Reading the interface of a minibinder for a single-strand DNA-binding protein

The starting design is a 91-residue, three-helix minibinder that lays its first and third helices against the strands of its target, a single-strand DNA-binding protein from Bacillaceae.

Target sequence: MQSFTAVGRLTKEPNLVYSGDKARCEMVLAVEDRERNRTDFFPAVAWHQQAVNCANYLVKGQEVAIIGKWRSSNYTKNGQPMTRLEVEIESIKFLQAPKAR

Starting design: SLYEKLVSLVERWEKASNRYDEVVKSEGEEAIRELKEIVEELKSIKAEVEDLIEEMKDEGESEMLDGMANFFLTTVNSGLREVEEEIRRRQ

Backbone model:
Amino acid sequence: MQSFTAVGRLTKEPNLVYSGDKARCEMVLAVEDRERNRTDFFPAVAWHQQAVNCANYLVKGQEVAIIGKWRSSNYTKNGQPMTRLEVEIESIKFLQAPKAR
Amino acid sequence: SLYEKLVSLVERWEKASNRYDEVVKSEGEEAIRELKEIVEELKSIKAEVEDLIEEMKDEGESEMLDGMANFFLTTVNSGLREVEEEIRRRQ
């Protein structure tokens, strides 16, 4: 199926880490559903050069438009295999920056 | 756990999505039959996500997990519309 498009805002600062040799930028996006008067959330990840760019330029509250796909991702924590849900970002555009406070 | 149930549903979604991407490369009645099977799997996933969301309300789960499940449900609904439109286009 086609990748989905979403507009959301970062709920916190992005987190740049490495999985082996691959750069990985983790973020959590909040998406407003105005018709249902609720906020939805999804964890999102960028890889490689896109991950470095996201970590360098994204801040908490930054509005972004993404194209991505849901994934179940595996990782190891303290020697234990683990699984997490995330949206893999294919494309990201930076929209309205958070207002200065 | 409710999180593990959501993970399982996302994995089923990934499999259905990958199957769809392969099936749409073909035309004909067999492809239409396979697309209809994908619709049924997506409807099943949808129903299970809806049940999971209700279970979350009963157990007072975190706003984050509830928000993830609801956003995933939106994704499943969009995918279902996509596959159904593809079937209509071919008929």

Helix 1 runs past target S72, T83 and L85, while helix 3 covers a largely aromatic patch that includes target F4, F42 and W70. All three helices gather around the target's first residue, M1. Residues belong to the binder unless marked as the target's. Every structure and binding outcome here is computed, and none is measured in an experiment. Each variant is compared with the baseline, the best design up to that point.

1. E14, on helix 1, only grazes target W70, R71 and S72. Does E14K affect how the binder binds? Result: It seems to, as predicted binding improves greatly, and E14K enters the baseline. The lysine rests against target Q2 with a backbone hydrogen bond, and S17 and N18 also form hydrogen bonds to that residue. A better hold on the target's N-terminus may explain the gain.

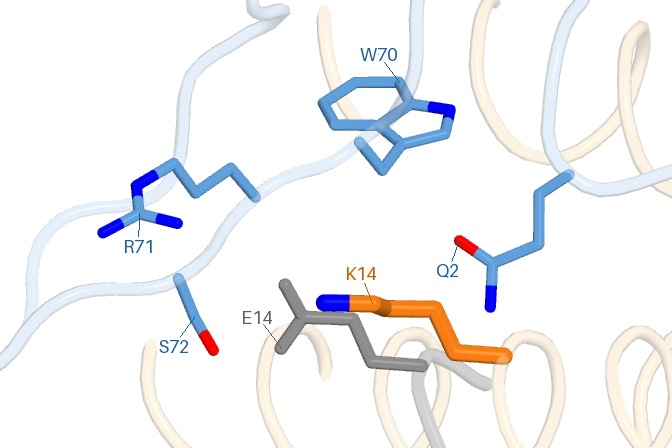
E14K near target Q2, W70, R71 and S72, with the old side chain gray, the new one orange and target residues blue. The close-ups each come from a single predicted structure, whose polar contacts are dashed; only those that persist from model to model count as bonds in the text.

2. E11, on helix 1, hydrogen-bonds to target S72, while N70, on helix 3, hydrogen-bonds to target R36 and touches target R38. What happens to binding with E11L/N70M? Result: Predicted binding decreases sharply, and the baseline stands. The binder cannot be placed reliably on the target. Both substitutions trade a hydrogen-bonding side chain for a hydrophobic one, and either or both could be responsible.

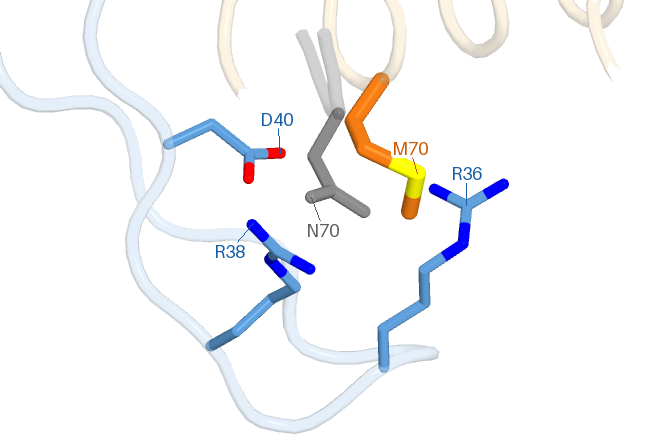
N70M beside target R36, R38 and D40.

3. F71, on helix 3, sits against target F4, A6, F42 and W70. What does F71L do to recognition of the target? Result: Modelled recognition improves, and F71L is carried forward. Leucine keeps the aromatic neighbours and exchanges target A6 for target V31 and D40. It may settle into this patch more easily than a rigid ring does.

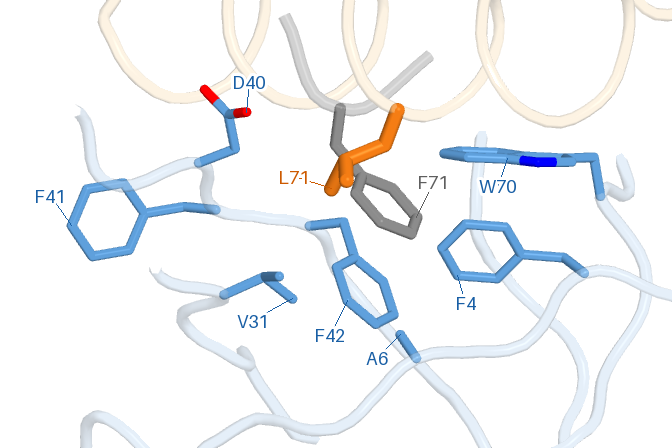
F71L among target F4, A6, V31, D40, F42 and W70.

4. E11 hydrogen-bonds to target S72, and M64, on helix 3, lies against target V28, F41 and F42. How does E11K/M64L compare with the baseline in affinity? Result: It is predicted to fall far short and is set aside. K11 hardly reaches target S72, L64 loses target V28, and Y3 no longer rests on target L85. The charge reversal and the shorter reach of leucine are both plausible causes.

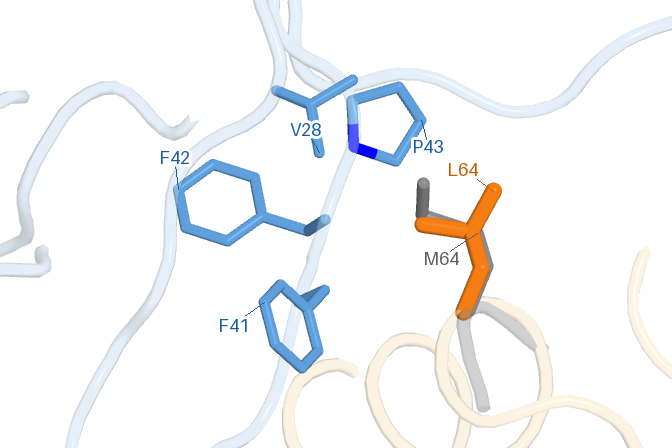
M64L with target V28, F41, F42 and P43.

5. D66, on helix 3, forms a salt bridge with target R38 but lies near the negative charge of target D40. Does D66F bring about stronger binding? Result: No, computed binding about matches the baseline, which keeps D66. The phenylalanine leans on target R38, as does N70. New packing and relief from repulsion may offset the lost salt bridge.

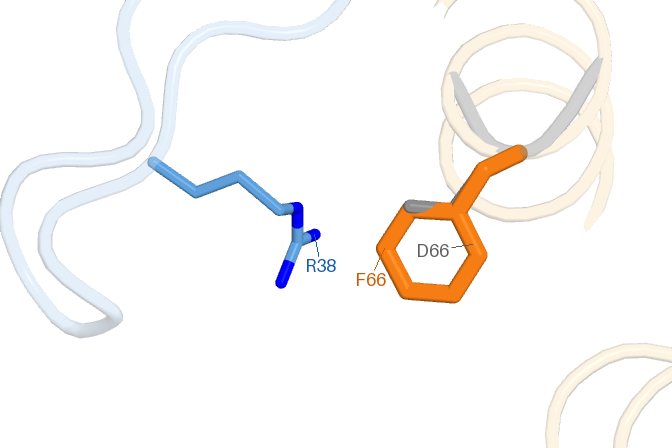
D66F next to target R38.

6. S17, on helix 1, touches target M1 and hydrogen-bonds to its backbone, while F72, on helix 3, rests on target W70. Does S17F/F72K leave binding intact? Result: No, it severely impairs predicted binding, and neither substitution is kept. No dependable bound arrangement emerges. A bulky ring may crowd the target's N-terminus, and a charged lysine may suit the tryptophan poorly, but this variant cannot separate the two.

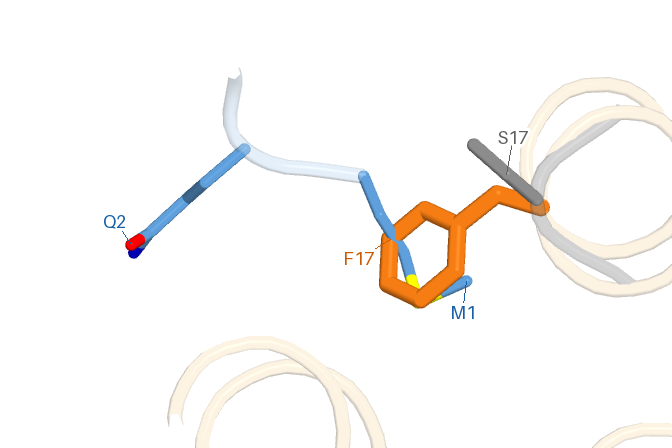
S17F laid onto the earlier design's pose, with target M1 and Q2.

7. S17 offers target M1 a small, polar neighbour. Does S17Y, made alone, affect binding? Result: It seems to, as predicted binding weakens, so serine stays. Tyrosine touches target M1 and Q2 but lacks the hydrogen bond. W13 switches from target M1 to target Q2, and Y20 and L42 also lose target M1, which suggests that the large ring displaces the methionine from its niche.

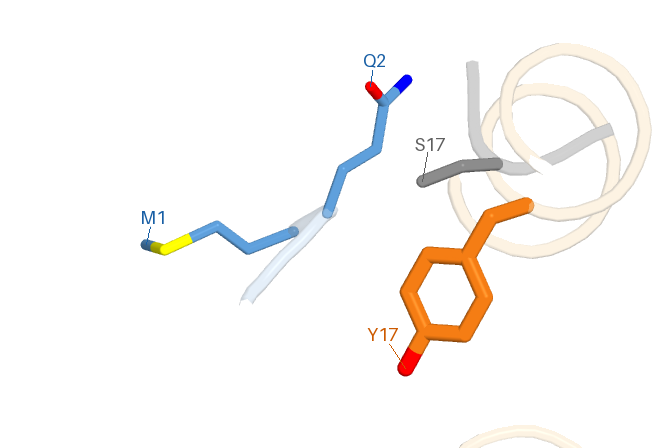
S17Y beside target M1 and Q2.

8. E11 hydrogen-bonds to target S72, and T75, on helix 3, both hydrogen-bonds to target W70 and presses against it. What happens to binding if E11H/T75S is introduced? Result: Computed binding drops steeply, leaving the baseline unchanged. Both hydrogen bonds survive, but S75 lacks the packing against target W70, and V83 loses target M1. Threonine's methyl group or glutamate's charge may matter, since these hydrogen bonds alone appear insufficient.

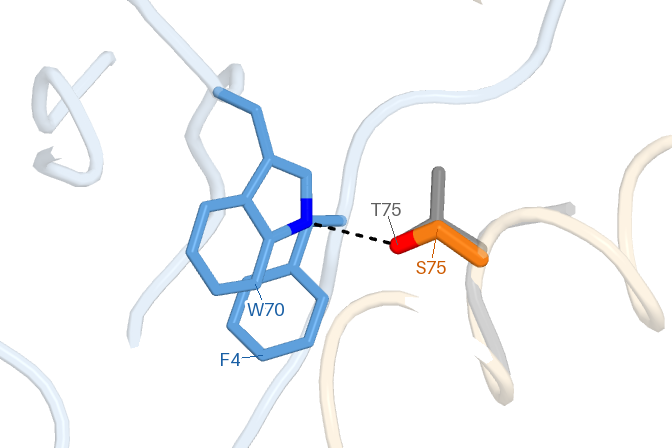
T75S with target F4 and W70.

9. V10, on helix 1, nestles against target W70 and L85. How does V10L change recognition of the target? Result: Predicted recognition suffers badly, and valine remains. Leucine still meets target W70 but loses target L85. Both side chains are hydrophobic, so the likely issue is shape: this spot seems fitted to the compact valine.

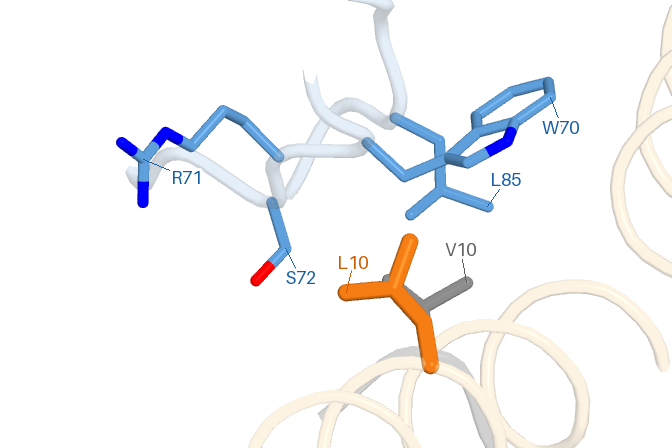
V10L among target W70, R71, S72 and L85.

10. V7, on helix 1, contacts target T83. How does the affinity of V7P compare with that of the baseline? Result: It falls far short in the prediction and is dropped. Proline still touches target T83, but Y3 loses both its hydrogen bond and its packing with target L85. Proline has no backbone amide hydrogen and probably distorts this end of the helix.

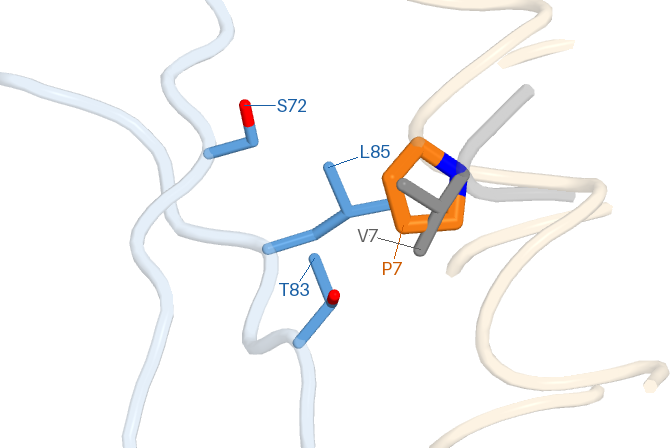
V7P near target S72, T83 and L85.

11. L35, on helix 2, has no consistent contact with the target. Does L35M strengthen binding? Result: No, modelled binding is about level with the baseline, which keeps leucine. Methionine makes no lasting contact either, so this mild hydrophobic exchange probably goes unfelt at the interface.

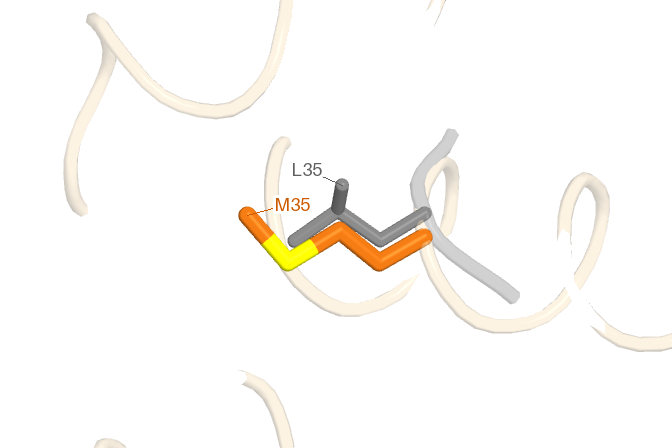
L35M, with no target residue near enough to be drawn.

12. In the current baseline, K14 on helix 1 lies near target R71, another positive charge. Does K14R leave binding intact? Result: Yes, predicted binding is essentially untouched, and lysine stays. Arginine hydrogen-bonds to the backbone of target W70 and, along with V10, touches target R71. The like charges remain close, however, and target M1 loses its hydrogen bond with S17 and its contact with V83. These gains and losses may cancel.

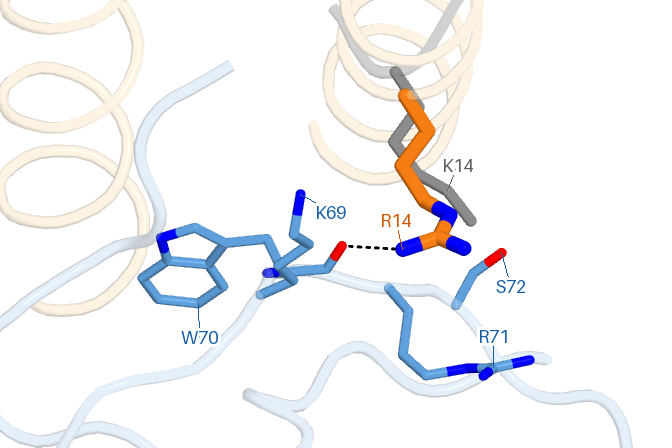
K14R with target K69, W70, R71 and S72.

13. A16, on helix 1, just brushes target M1. Does A16L affect how the binder binds? Result: It doesn't appear to in the prediction, and the baseline keeps alanine. Leucine is equally marginal to target M1, so its added bulk probably lies outside the interface.

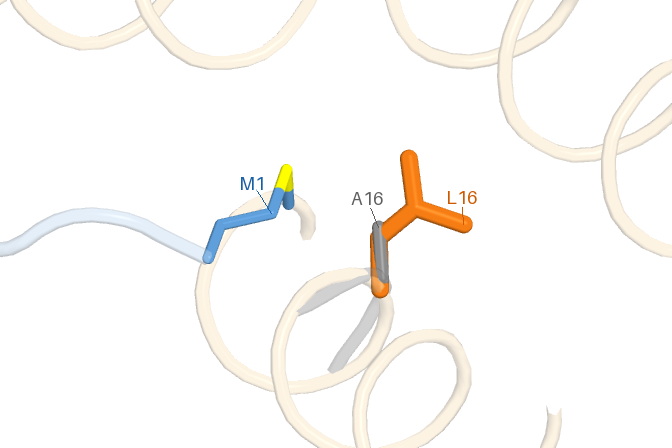
A16L near target M1.

14. Y3, early in helix 1, lies against target R84 and L85 and hydrogen-bonds to the latter's backbone. What happens to binding with Y3L? Result: Computed binding stays about where it is, and Y3 is retained. Leucine gives up those contacts and meets target T83, while V7 gains target S72. The new packing may compensate, which suggests some freedom at this edge.

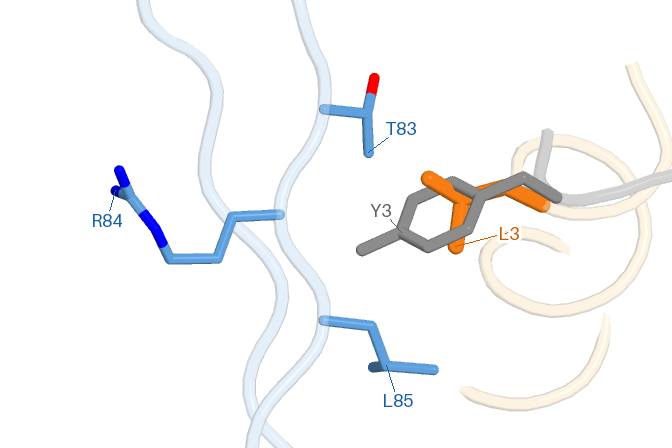
Y3L beside target T83, R84 and L85.

15. L71, on helix 3, contacts target F4, V31, D40, F42 and W70. What is the effect of L71I on recognition? Result: Modelled recognition suffers, so leucine stays. Isoleucine loses target V31 while keeping the other neighbours. The two side chains are the same size, so branching nearer the backbone probably fits this patch less well.

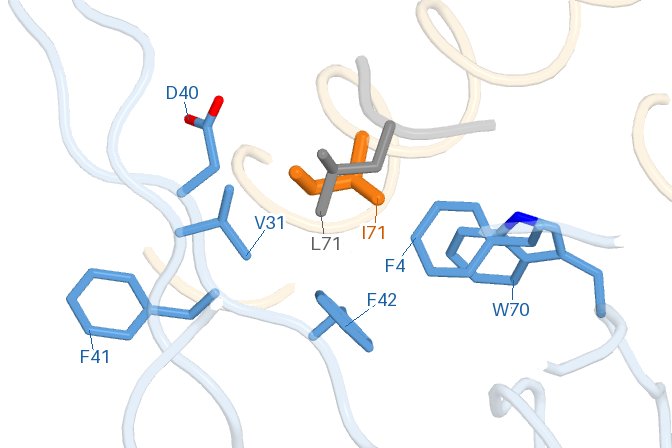
L71I among target F4, V31, D40, F42 and W70.

16. Neither E4, on helix 1, nor E61, in the loop before helix 3, touches the target consistently. How does E4M/E61A compare with the baseline in affinity? Result: It is predicted to outperform the baseline and takes its place. M4 settles against target T83, while A61 still has no stable contact. The added packing is a plausible cause, but removing negative charge could also help, and neither substitution is tested alone.

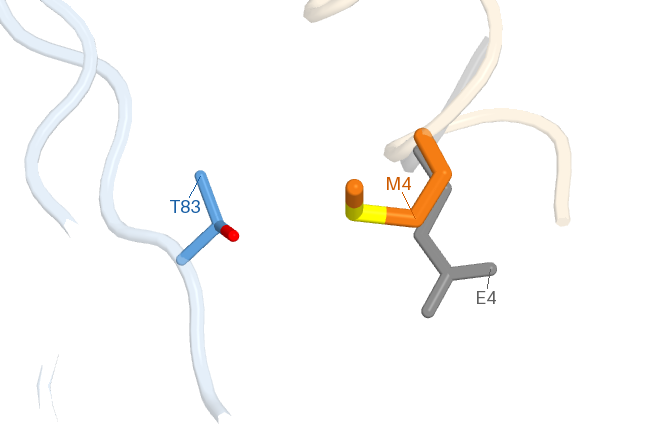
E4M with target T83.

17. V10, on helix 1, presents a nonpolar surface to target W70 and L85. Does V10Q bring about stronger binding? Result: No, predicted binding weakens greatly, and the baseline holds. The binder's position becomes too uncertain to read contacts from. Glutamine is longer than valine as well as polar, and together with V10L this suggests a site with little room to spare.

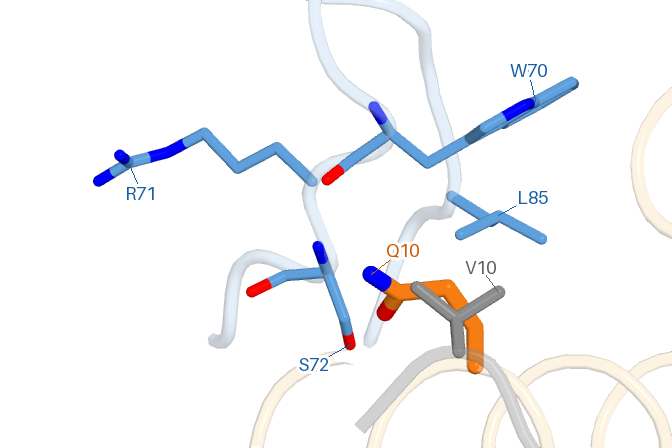
V10Q near target W70, R71, S72 and L85.

18. F72, on helix 3, sets its ring against target W70. Does F72M leave binding intact? Result: No, it impairs computed binding, and phenylalanine stays. Methionine still reaches target W70, but T75 no longer presses against that residue. M64 gains target P43, N70 gains target R38, and D66 is no longer close to target D40, apparently without making up the loss. The flat ring may organise the packing around the tryptophan better than a flexible chain.

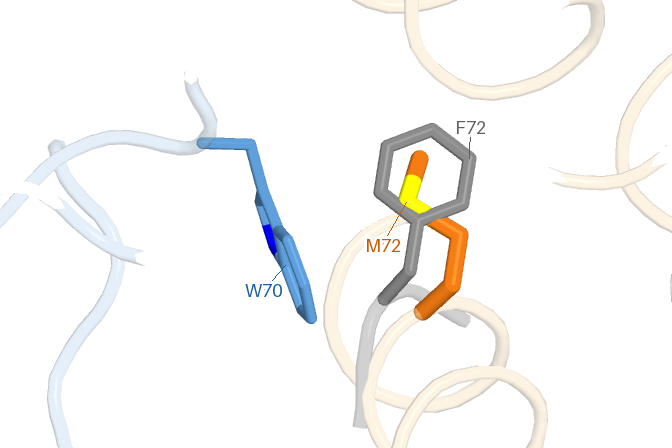
F72M next to target W70.

The best design overall is E4M/E14K/E61A/F71L. It is predicted to bind far better than the starting design, and its interface is modelled with confidence.

Final design: SLYMKLVSLVERWKKASNRYDEVVKSEGEEAIRELKEIVEELKSIKAEVEDLIEEMKDEGASEMLDGMANLFLTTVNSGLREVEEEIRRRQ

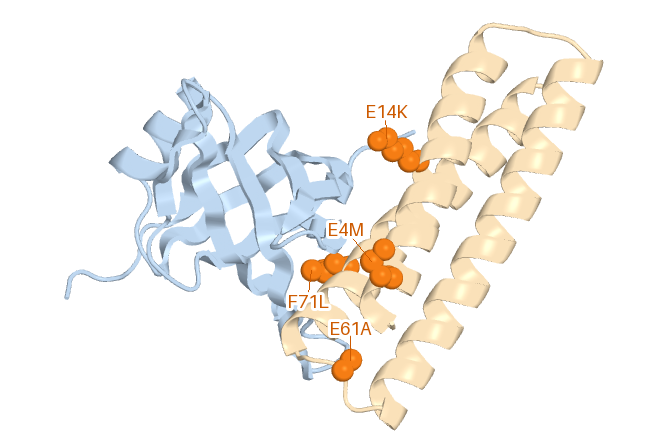
The whole final complex, with the target pale blue, the binder pale orange and the side chains that differ from the start as orange spheres.

On helix 3, the predictions favor closely fitted hydrophobic side chains over target F4, F42 and W70. Position 71 does best with leucine, which reaches target V31 where phenylalanine and isoleucine do not, and position 72 prefers phenylalanine to methionine. On helix 1, they favor compact valine at 10, lysine or arginine over glutamate at 14, and a small serine at 17 that leaves room for target M1. Methionine at 4, beside target T83, is favored in combination with alanine at 61.

E11, M64, N70 and T75 are prudent to keep, though the evidence comes only from paired substitutions. Positions 3, 16, 35 and 66 tolerate the replacements tried without gaining from them. The predictions argue against proline at 7, larger side chains at 10 and aromatic bulk at 17, and against assuming that a chemically similar residue will fit where the packing is close.